# Editing a nanobody against a Rhodocyclaceae phosphatase-domain protein

The target is a tyrosine specific protein phosphatases domain-containing protein from Rhodocyclaceae.

Target sequence: MTVRSVTFISEASAVRLKPLPGAAIISIMNPGEEAALLEGWEQLLRVSVADASYDERTIASYGRMWALSSRGFPTKEHALAIRAFLDQLPPNIETLIIHCGAGVSRSGAVAKYAAERFSTHFPSEYDRYNEALYRLLVNPAVFDDALALIPTKKLSLARRICAAIGICSAR

Starting nanobody, numbered sequentially along the chain: EVQLVESGGGQVETGGSLRLSCQASGSSFKYYFMAWFRQRPGKEREFVATILPAGSLTTYGSSVKGRFTISRDNAKSTVYLQMNSLKPEDTAVYYCYAEYYAAESWGQGTQVTVSS

Folding the sequences together gives this model.
């Protein structure tokens, strides 16, 4: 691995960069948002993920509603895609740039993980990064146990209708 | 919080050269994303040049490419803008800009005047 600089910045700053030899960029936007204008980059990963954080208690609290309530949240798949991109960087890539909208939370999480992985600088007191995304990057299986506890038994049509409209007599 | 102080502005004839400097406070300068912007009379602030922490990776606005060179000296916590082949259209207040871990800083600006 030859990455020796990891920088995270705002979208506004990232779009001012021209494609740079020896640099790779990870572009993070919300689901459904227009892609940042980053034409011509040879080493580019686009990640569509919302700035939402959670932990095991959040998953347990939503229970069966987790799949619907967590659309766009950081997932194992987002983390695996980011890790694979880093694993496959050509040896001439010395600079890694990560951006999101404001350059704070999602890009901070990825930059923290990348800096640790490549033994580059990350300020130890920066704490405004997306913690769920960071935890997934460190360990993509981190939420597997919590997710396995979500009930998977199919609901009858009557029970699915009851749950969807909130009119369940068993209270 | 980073404080940025520009210097090196002044008056010069068309075709001349100037070198702007921006000195940053703090010990983390080598990790800063650094840039120059300018504001021409009656116009919005516009991008001039940027240099990444790695120091060899630069980007320029189309109106200055080939004439201006951005560089940095991390030991002196300083970024430079070498301006050659100056034109009256380059007359502006030039601002130093830094971005470091979600914090933005701007200098107070230095005036460059290019006379016919």
């Amino acid at each position: 691995m030859t990455v020796r600089s990891v920088t995270f910045i705002s979208e506004a700053s990232a779009v001012r960069l021209k494609p740079l030899p020896g640099a790779a960029i990870i572009s993070i936007m919300n689901p459904g948002e227009e892609a940042a204008l980053l034409e011509g980059w040879e080493q580019l990963l686009r990640v569509s993920v919302a700035d939402a954080s959670y932990d095991e208690r959040t998953i347990a609290s939503y229970g069966r509603m987790w799949a619907l309530s967590s659309r766009g949240f950081p997932t194992k798949e987002h983390a695996l895609a980011i890790r694979a991109f880093l694993d496959q960087l050509p040896p001439n890539i010395e600079t890694l740039i990560i951006h999101c909208g404001a350059g704070v939370s999602r890009s901070g999480a990825v930059a923290k993980y990348a800096a640790e992985r490549f033994s580059t600088h990350f300020p130890s007191e920066y704490d405004r990064y997306n913690e769920a995304l960071y935890r997934l990057l460190v360990n993509p299986a981190v939420f597997d146990d919590a997710l396995a506890l979500i009930p998977t038994k199919k609901l009858s049509l009557a029970r699915r209708i009851c749950a969807a409209i909130g009119i369940c007599s068993a209270r | 919080e980073v404080q940025l102080v520009e210097s090196g502005g002044g008056q010069v004839e068309t075709g001349g050269s100037l070198r702007l400097s921006c000195q940053a406070s703090g010990s983390s300068f080598k990790y800063y994303f650094m840039a120059w912007f300018r504001q021409r009379p009656g116009k919005e602030r516009e991008f001039v040049a940027t240099i990444l922490p790695a120091g060899s990776l630069t980007t320029y606005g189309s109106s200055v490419k080939g004439r201006f060179t951005i560089s940095r000296d991390n030991a002196k916590s300083t970024v430079y803008l070498q301006m050659n082949s100056l034109k009256p259209e380059d007359t502006a207040v030039y601002y130093c800009y830094a971005e470091y871990y979600a914090a933005e800083s701007w200098g107070q600006g230095t005036q460059v005047t290019v006379s016919s």

All structures and binding outcomes here are computed predictions, not measurements.

## Trial 1: Phe33Tyr

Phe33Tyr, in CDR1, gives higher predicted affinity than the starting design and becomes the incumbent. Phenylalanine rests against target Ile9, Ser13 and Leu17, while tyrosine keeps Ile9 and Ser13. A ring with a polar tip may suit this mixed hydrophobic and polar patch, though no new hydrogen bond appears to explain the gain.

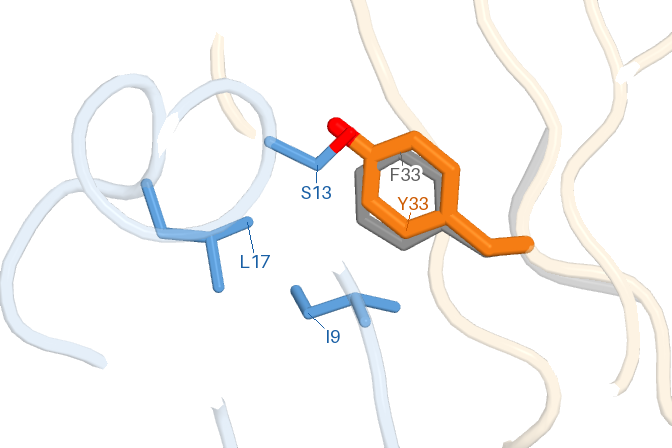
Phe33Tyr, with the old side chain in gray, the new one in orange, and target Ile9, Ser13 and Leu17 in blue. Throughout, dashed lines are the polar contacts of just the one model drawn; the text counts only contacts that most of the models share.

## Trial 2: Ala54Leu/Tyr101Phe/Ala102Lys

With Ala54Leu/Tyr101Phe/Ala102Lys, predicted affinity is lower, so the incumbent stays. In CDR2, Leu54 settles against target Ser5, which alanine only grazes. In CDR3, Phe101 keeps most of the tyrosine's packing but loses target Tyr126 and a hydrogen bond to the His121 backbone. Lys102 trades target Tyr126 for Phe8 and bonds to the Gly103 backbone. Farther away, binder Thr59 lets go of target Lys18. This trial alone cannot assign the loss to any one edit.

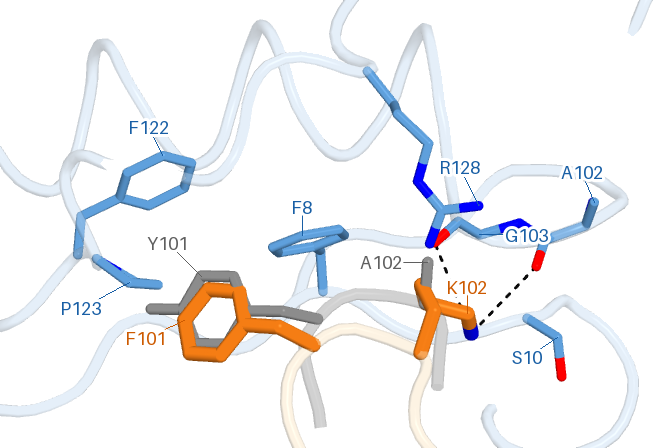
Tyr101Phe/Ala102Lys near target Phe8, Ser10, Gly103, Phe122, Pro123 and Arg128.

## Trial 3: Ala102Lys

Ala102Lys alone lowers predicted affinity and is dropped. Alanine fits against target Val104 and Tyr126, whereas lysine only brushes Tyr126 and Arg128. Binder Tyr101 also loses its packing with target His121 and Phe122, although binder Glu99 gains a hydrogen bond to target Ser10. The long, positive side chain may unsettle CDR3, particularly beside a target arginine.

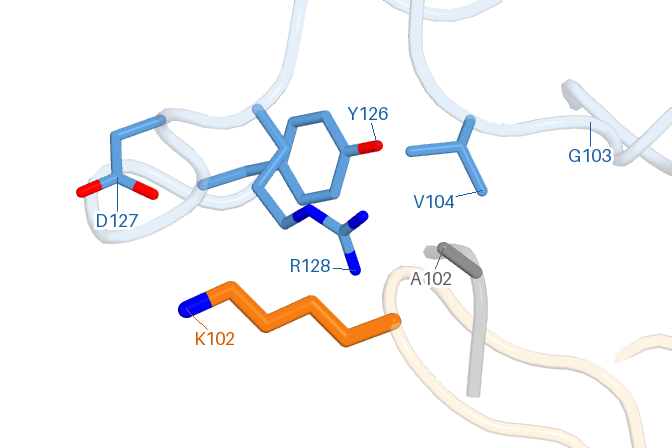
Ala102Lys with target Gly103, Val104, Tyr126, Asp127 and Arg128.

## Trial 4: Ser28Thr/Ala54Leu/Tyr101Phe

For Ser28Thr/Ala54Leu/Tyr101Phe, predicted affinity is higher, and all three edits carry forward. Position 28 in CDR1 has no lasting target contact before or after. Leu54 again meets target Ser5. Phe101 gives up target Tyr126 and the His121 backbone bond, and lies against Thr7, Phe8, His121, Phe122 and Pro123.

Its neighbours gain contacts: Glu99 bonds to the side chain of target Ser10, Tyr100 reaches target Pro123, and Ala102 meets target Phe8. A better-seated CDR3 is a plausible cause, but no edit is isolated. Together with trial 3, this suggests that Lys102 contributes to the loss in trial 2.

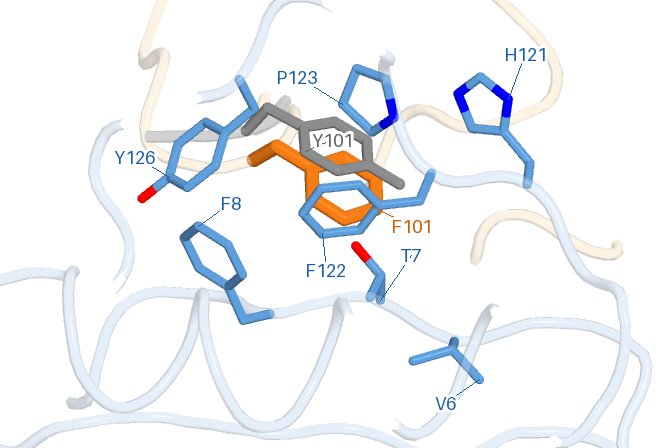
Tyr101Phe among target Thr7, Phe8, His121, Phe122, Pro123 and Tyr126.

## Trial 5: Tyr33Leu

Tyr33Leu has lower predicted affinity, and the incumbent keeps Tyr33. Leucine holds target Ile9 but not Ser13, and binder Glu99 loses its bond to the target Ser10 side chain. New hydrogen bonds, from binder Tyr97 to target Ser13 and between the backbones of binder Ala102 and target Phe8, do not compensate. A broad ring probably covers this patch better than a branched chain.

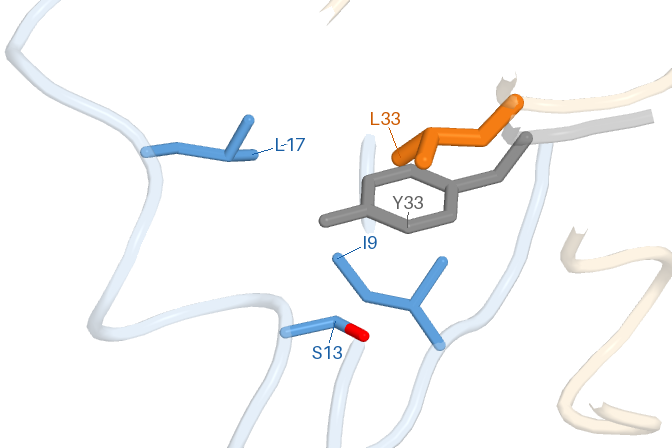
Tyr33Leu beside target Ile9, Ser13 and Leu17.

## Trial 6: Ala102Lys

On the present incumbent, Ala102Lys leaves predicted affinity about the same and is not adopted. Lysine retains alanine's contacts with target Phe8 and Val104, adds Ser10, and hydrogen-bonds to the Phe8 and Gly103 backbones. The cost of ordering and partly desolvating a flexible, charged chain may cancel these gains. The contrast with trial 3 shows that an edit's effect depends on the rest of the binder.

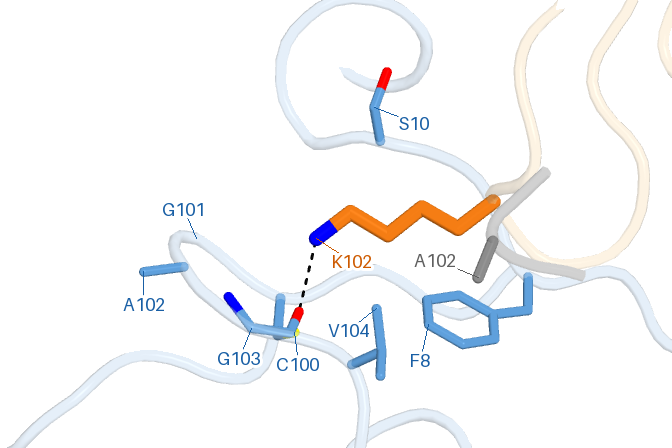
Ala102Lys with target Phe8, Ser10, Gly103 and Val104.

## Trial 7: Glu99Asp

Glu99Asp, in CDR3, brings predicted affinity lower and is set aside. Glutamate lies along target Ile9 and hydrogen-bonds to the Ser10 backbone and the Ser10 and Ser13 side chains. Aspartate loses these bonds and merely skims target Phe8 and Ile9. Its charge is the same, so the likely problem is reach: it is one methylene shorter.

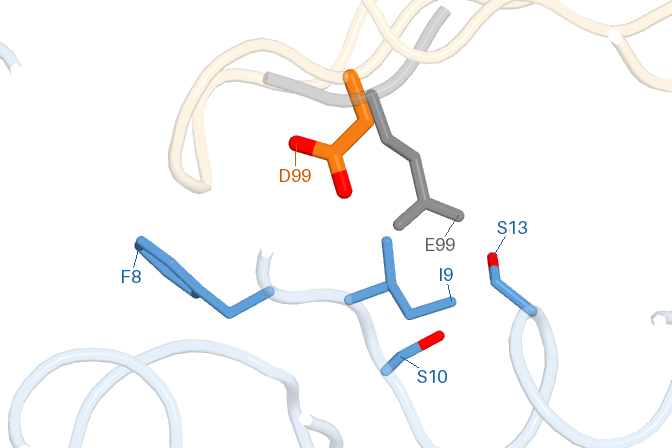
Glu99Asp facing target Phe8, Ile9, Ser10 and Ser13.

## Trial 8: Glu99Leu

With Glu99Leu, predicted affinity is far lower, and the incumbent stands. Leucine's side chain cannot hydrogen-bond to the target serines and makes only glancing contact with Phe8 and Ile9. Binder Ala102 also loses target Phe8, while binder Thr59 picks up target Arg16. Hydrophobic bulk appears to be a poor substitute for a group that accepts hydrogen bonds.

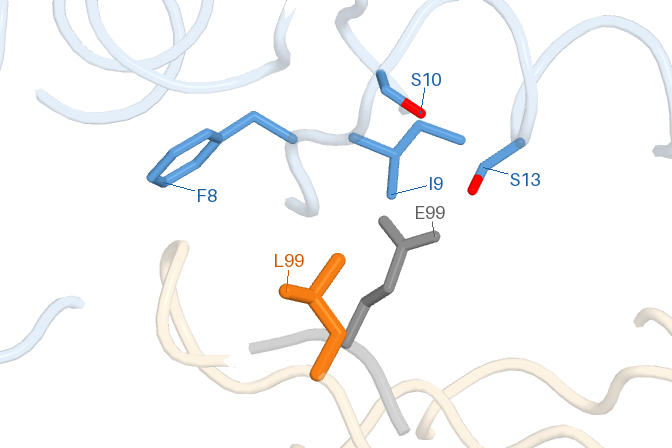
Glu99Leu beside target Phe8, Ile9, Ser10 and Ser13.

## Trial 9: Glu99Ser

Glu99Ser yields far lower predicted affinity, so Glu99 remains. Serine scarcely reaches target Ile9 and makes none of glutamate's bonds to Ser10 and Ser13. Taken together, the replacements suggest that this position needs both length and a hydrogen-bond-accepting tip.

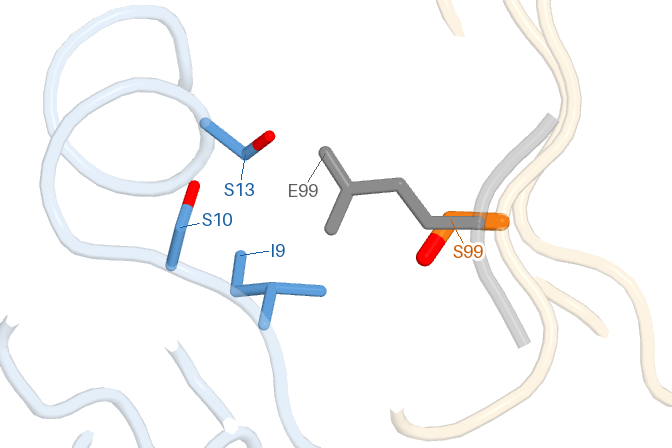
Glu99Ser with target Ile9, Ser10 and Ser13.

## Trial 10: Phe101Val

Phe101Val lowers predicted affinity and is not kept. Valine retains target Phe8 and Pro123 and adds Tyr126, but loses Thr7, His121 and Phe122. Binder Tyr100 and Ala102 also slip away from target Pro123 and Phe8, respectively, though binder Tyr33 gains a bond to the target Ser13 backbone. The ring probably both fills this aromatic-rich patch and positions the surrounding loop.

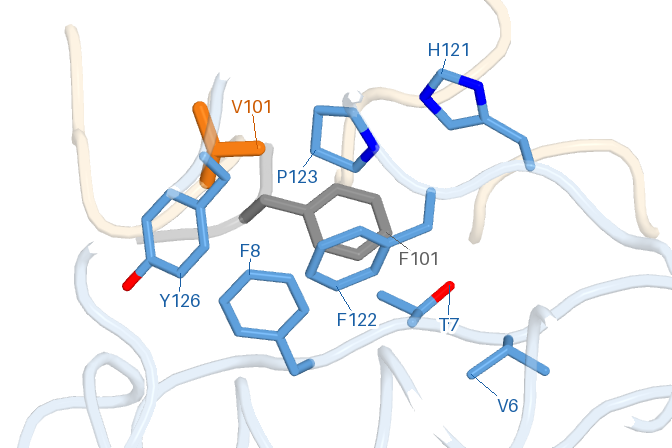
Phe101Val among target Thr7, Phe8, His121, Phe122, Pro123 and Tyr126.

## Trial 11: Leu57Val

After Leu57Val in CDR2, predicted affinity is lower, leaving the incumbent unchanged. Leucine lightly touches target Leu20, Pro21, Ala23 and Thr95, while valine sits against Leu20 alone. Broad, light coverage by the longer chain may be worth more, but the contacts do not settle this.

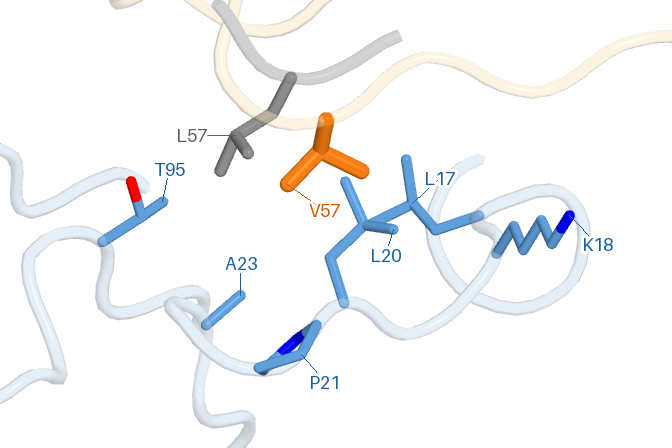
Leu57Val near target Leu20, Pro21, Ala23 and Thr95.

## Trial 12: Ser56Asn

Ser56Asn gives higher predicted affinity and joins the incumbent. Serine at this CDR2 position makes no consistent target contact, and asparagine only grazes target Glu94. Neighbouring Leu57, however, now rests against target Thr95. The benefit may therefore be indirect, arising from how the loop sits.

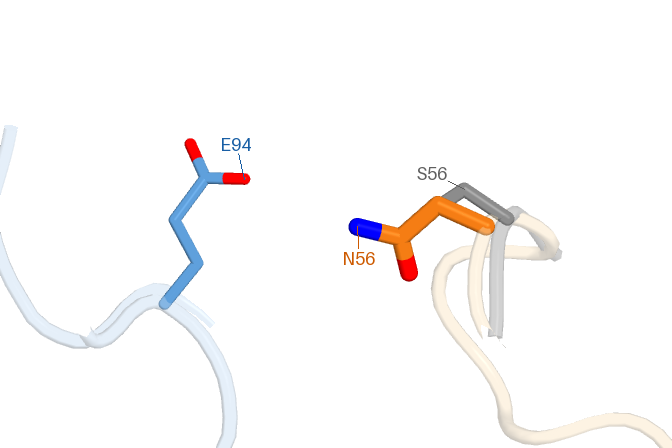
Ser56Asn beside target Glu94.

## Trial 13: Tyr31Gln/Leu52Phe/Glu99Asp

With Tyr31Gln/Leu52Phe/Glu99Asp, predicted affinity is far lower, and the set is discarded. In the incumbent, Tyr31 in CDR1 leans on target His121, Leu52 in CDR2 meets target Ile97, and Glu99 bonds to target Ser10 and Ser13. The variant cannot be placed reliably, so its contacts are unknown. Glu99Asp probably contributes, given trial 7, but the other edits' shares are unresolved.

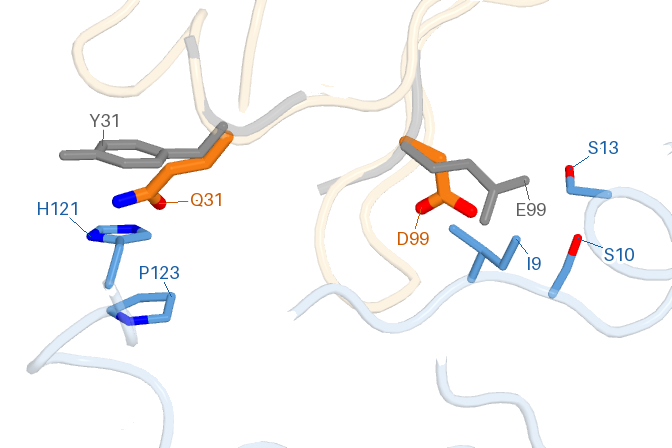
Tyr31Gln/Glu99Asp, with the variant overlaid on the incumbent's pose, near target Ile9, Ser10, Ser13, His121 and Pro123.

## Trial 14: Pro53Thr/Thr59Trp/Ala102Leu

Pro53Thr/Thr59Trp/Ala102Leu has far lower predicted affinity than the incumbent, which stays. Before the edits, Pro53 in CDR2 brushes target Ser5, Thr59 contacts target Leu17 and Lys18 and bonds to the Lys18 backbone, and Ala102 fits against target Phe8 and Val104. The variant has no dependable binding geometry. Crowding by the larger side chains or loss of proline's rigidity could be responsible, but the causes cannot be separated.

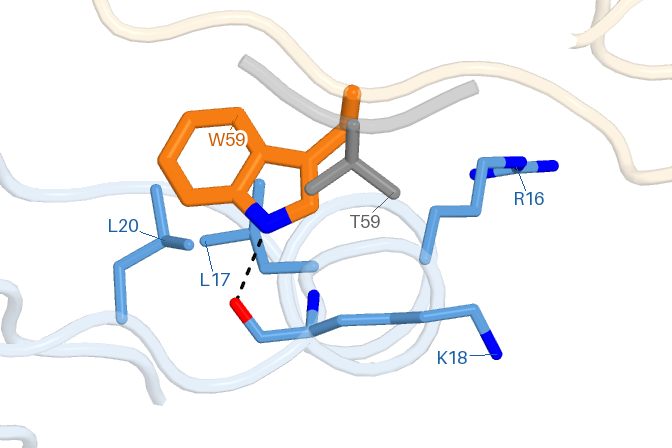
Thr59Trp with target Arg16, Leu17, Lys18 and Leu20.

## Trial 15: Tyr33Leu/Leu52Tyr/Tyr100Phe

For Tyr33Leu/Leu52Tyr/Tyr100Phe, predicted affinity is far lower, and nothing carries forward. The modelled complex is too uncertain to interpret. Tyr33Leu is already unfavourable alone, Tyr52 puts a larger side chain where leucine meets target Ile97, and Phe100 lacks the hydroxyl that presumably bonds to target His121. Any of these may contribute.

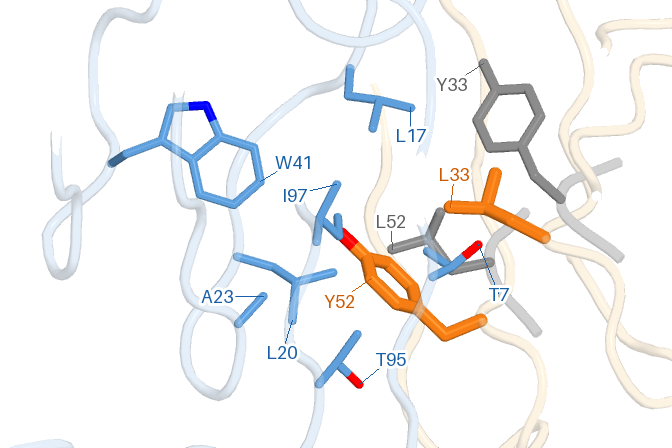
Tyr33Leu/Leu52Tyr near target Thr7, Leu17, Leu20, Thr95 and Ile97.

## Trial 16: Tyr31Arg

Tyr31Arg makes predicted affinity far lower and is rejected. Like tyrosine, arginine lies against target His121. Binder Glu99 loses its bond to the target Ser10 side chain, while binder Ala102 gains target Tyr126. These modest shifts do not explain so large a drop, though a neutral ring may suit the histidine better than a flexible cation.

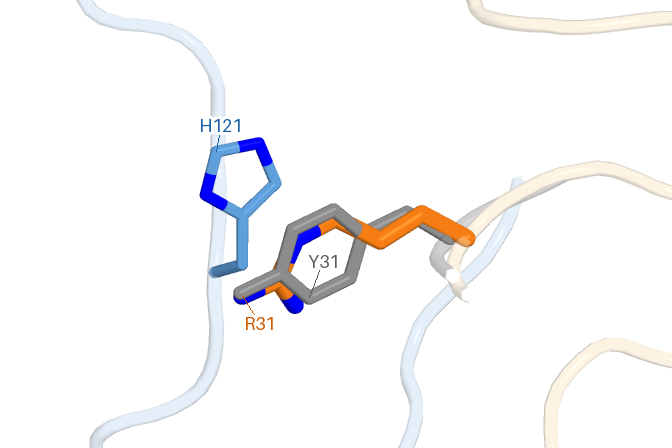
Tyr31Arg beside target His121.

## Final design

The best design carries Ser28Thr/Phe33Tyr/Ala54Leu/Ser56Asn/Tyr101Phe. Its predicted affinity is far higher than the starting nanobody's, and its interface is modelled with confidence.

Final sequence: EVQLVESGGGQVETGGSLRLSCQASGSTFKYYYMAWFRQRPGKEREFVATILPLGNLTTYGSSVKGRFTISRDNAKSTVYLQMNSLKPEDTAVYYCYAEYFAAESWGQGTQVTVSS

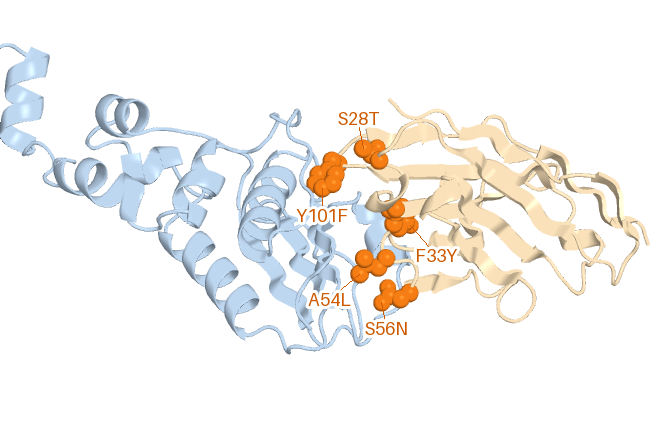
The final complex, with the target in pale blue, the binder in pale orange, and side chains that differ from the start as orange spheres.

## What this target wants

The predictions favor a CDR3 that pairs a polar anchor with aromatic packing. Binder position 99 needs glutamate's reach to target Ser10 and Ser13. Position 101 prefers a ring against target Phe8, Phe122, Pro123 and Tyr126. Beside it, binder Tyr100 bonds to target His121, and alanine suffices at 102. In CDR1, tyrosine is favored at 31, against target His121, and at 33, against target Ile9 and Ser13.

CDR2 supplies mostly aliphatic packing: Leu52 on target Ile97, Leu54 on target Arg4, Ser5 and Glu94, and Leu57 on target Leu20 and Thr95, perhaps helped by binder Asn56. Binder Thr59 bonds to the target Lys18 backbone, and framework Phe37 and Phe47 contact target Arg16. Of these binder positions, only 56 and 57 are tested individually.

The predictions argue against shortening Glu99 or making it hydrophobic, replacing the rings at 33 or 101 with aliphatic chains, putting arginine at 31, and trimming Leu57. Lysine at 102 is neutral at best, even when it adds contacts.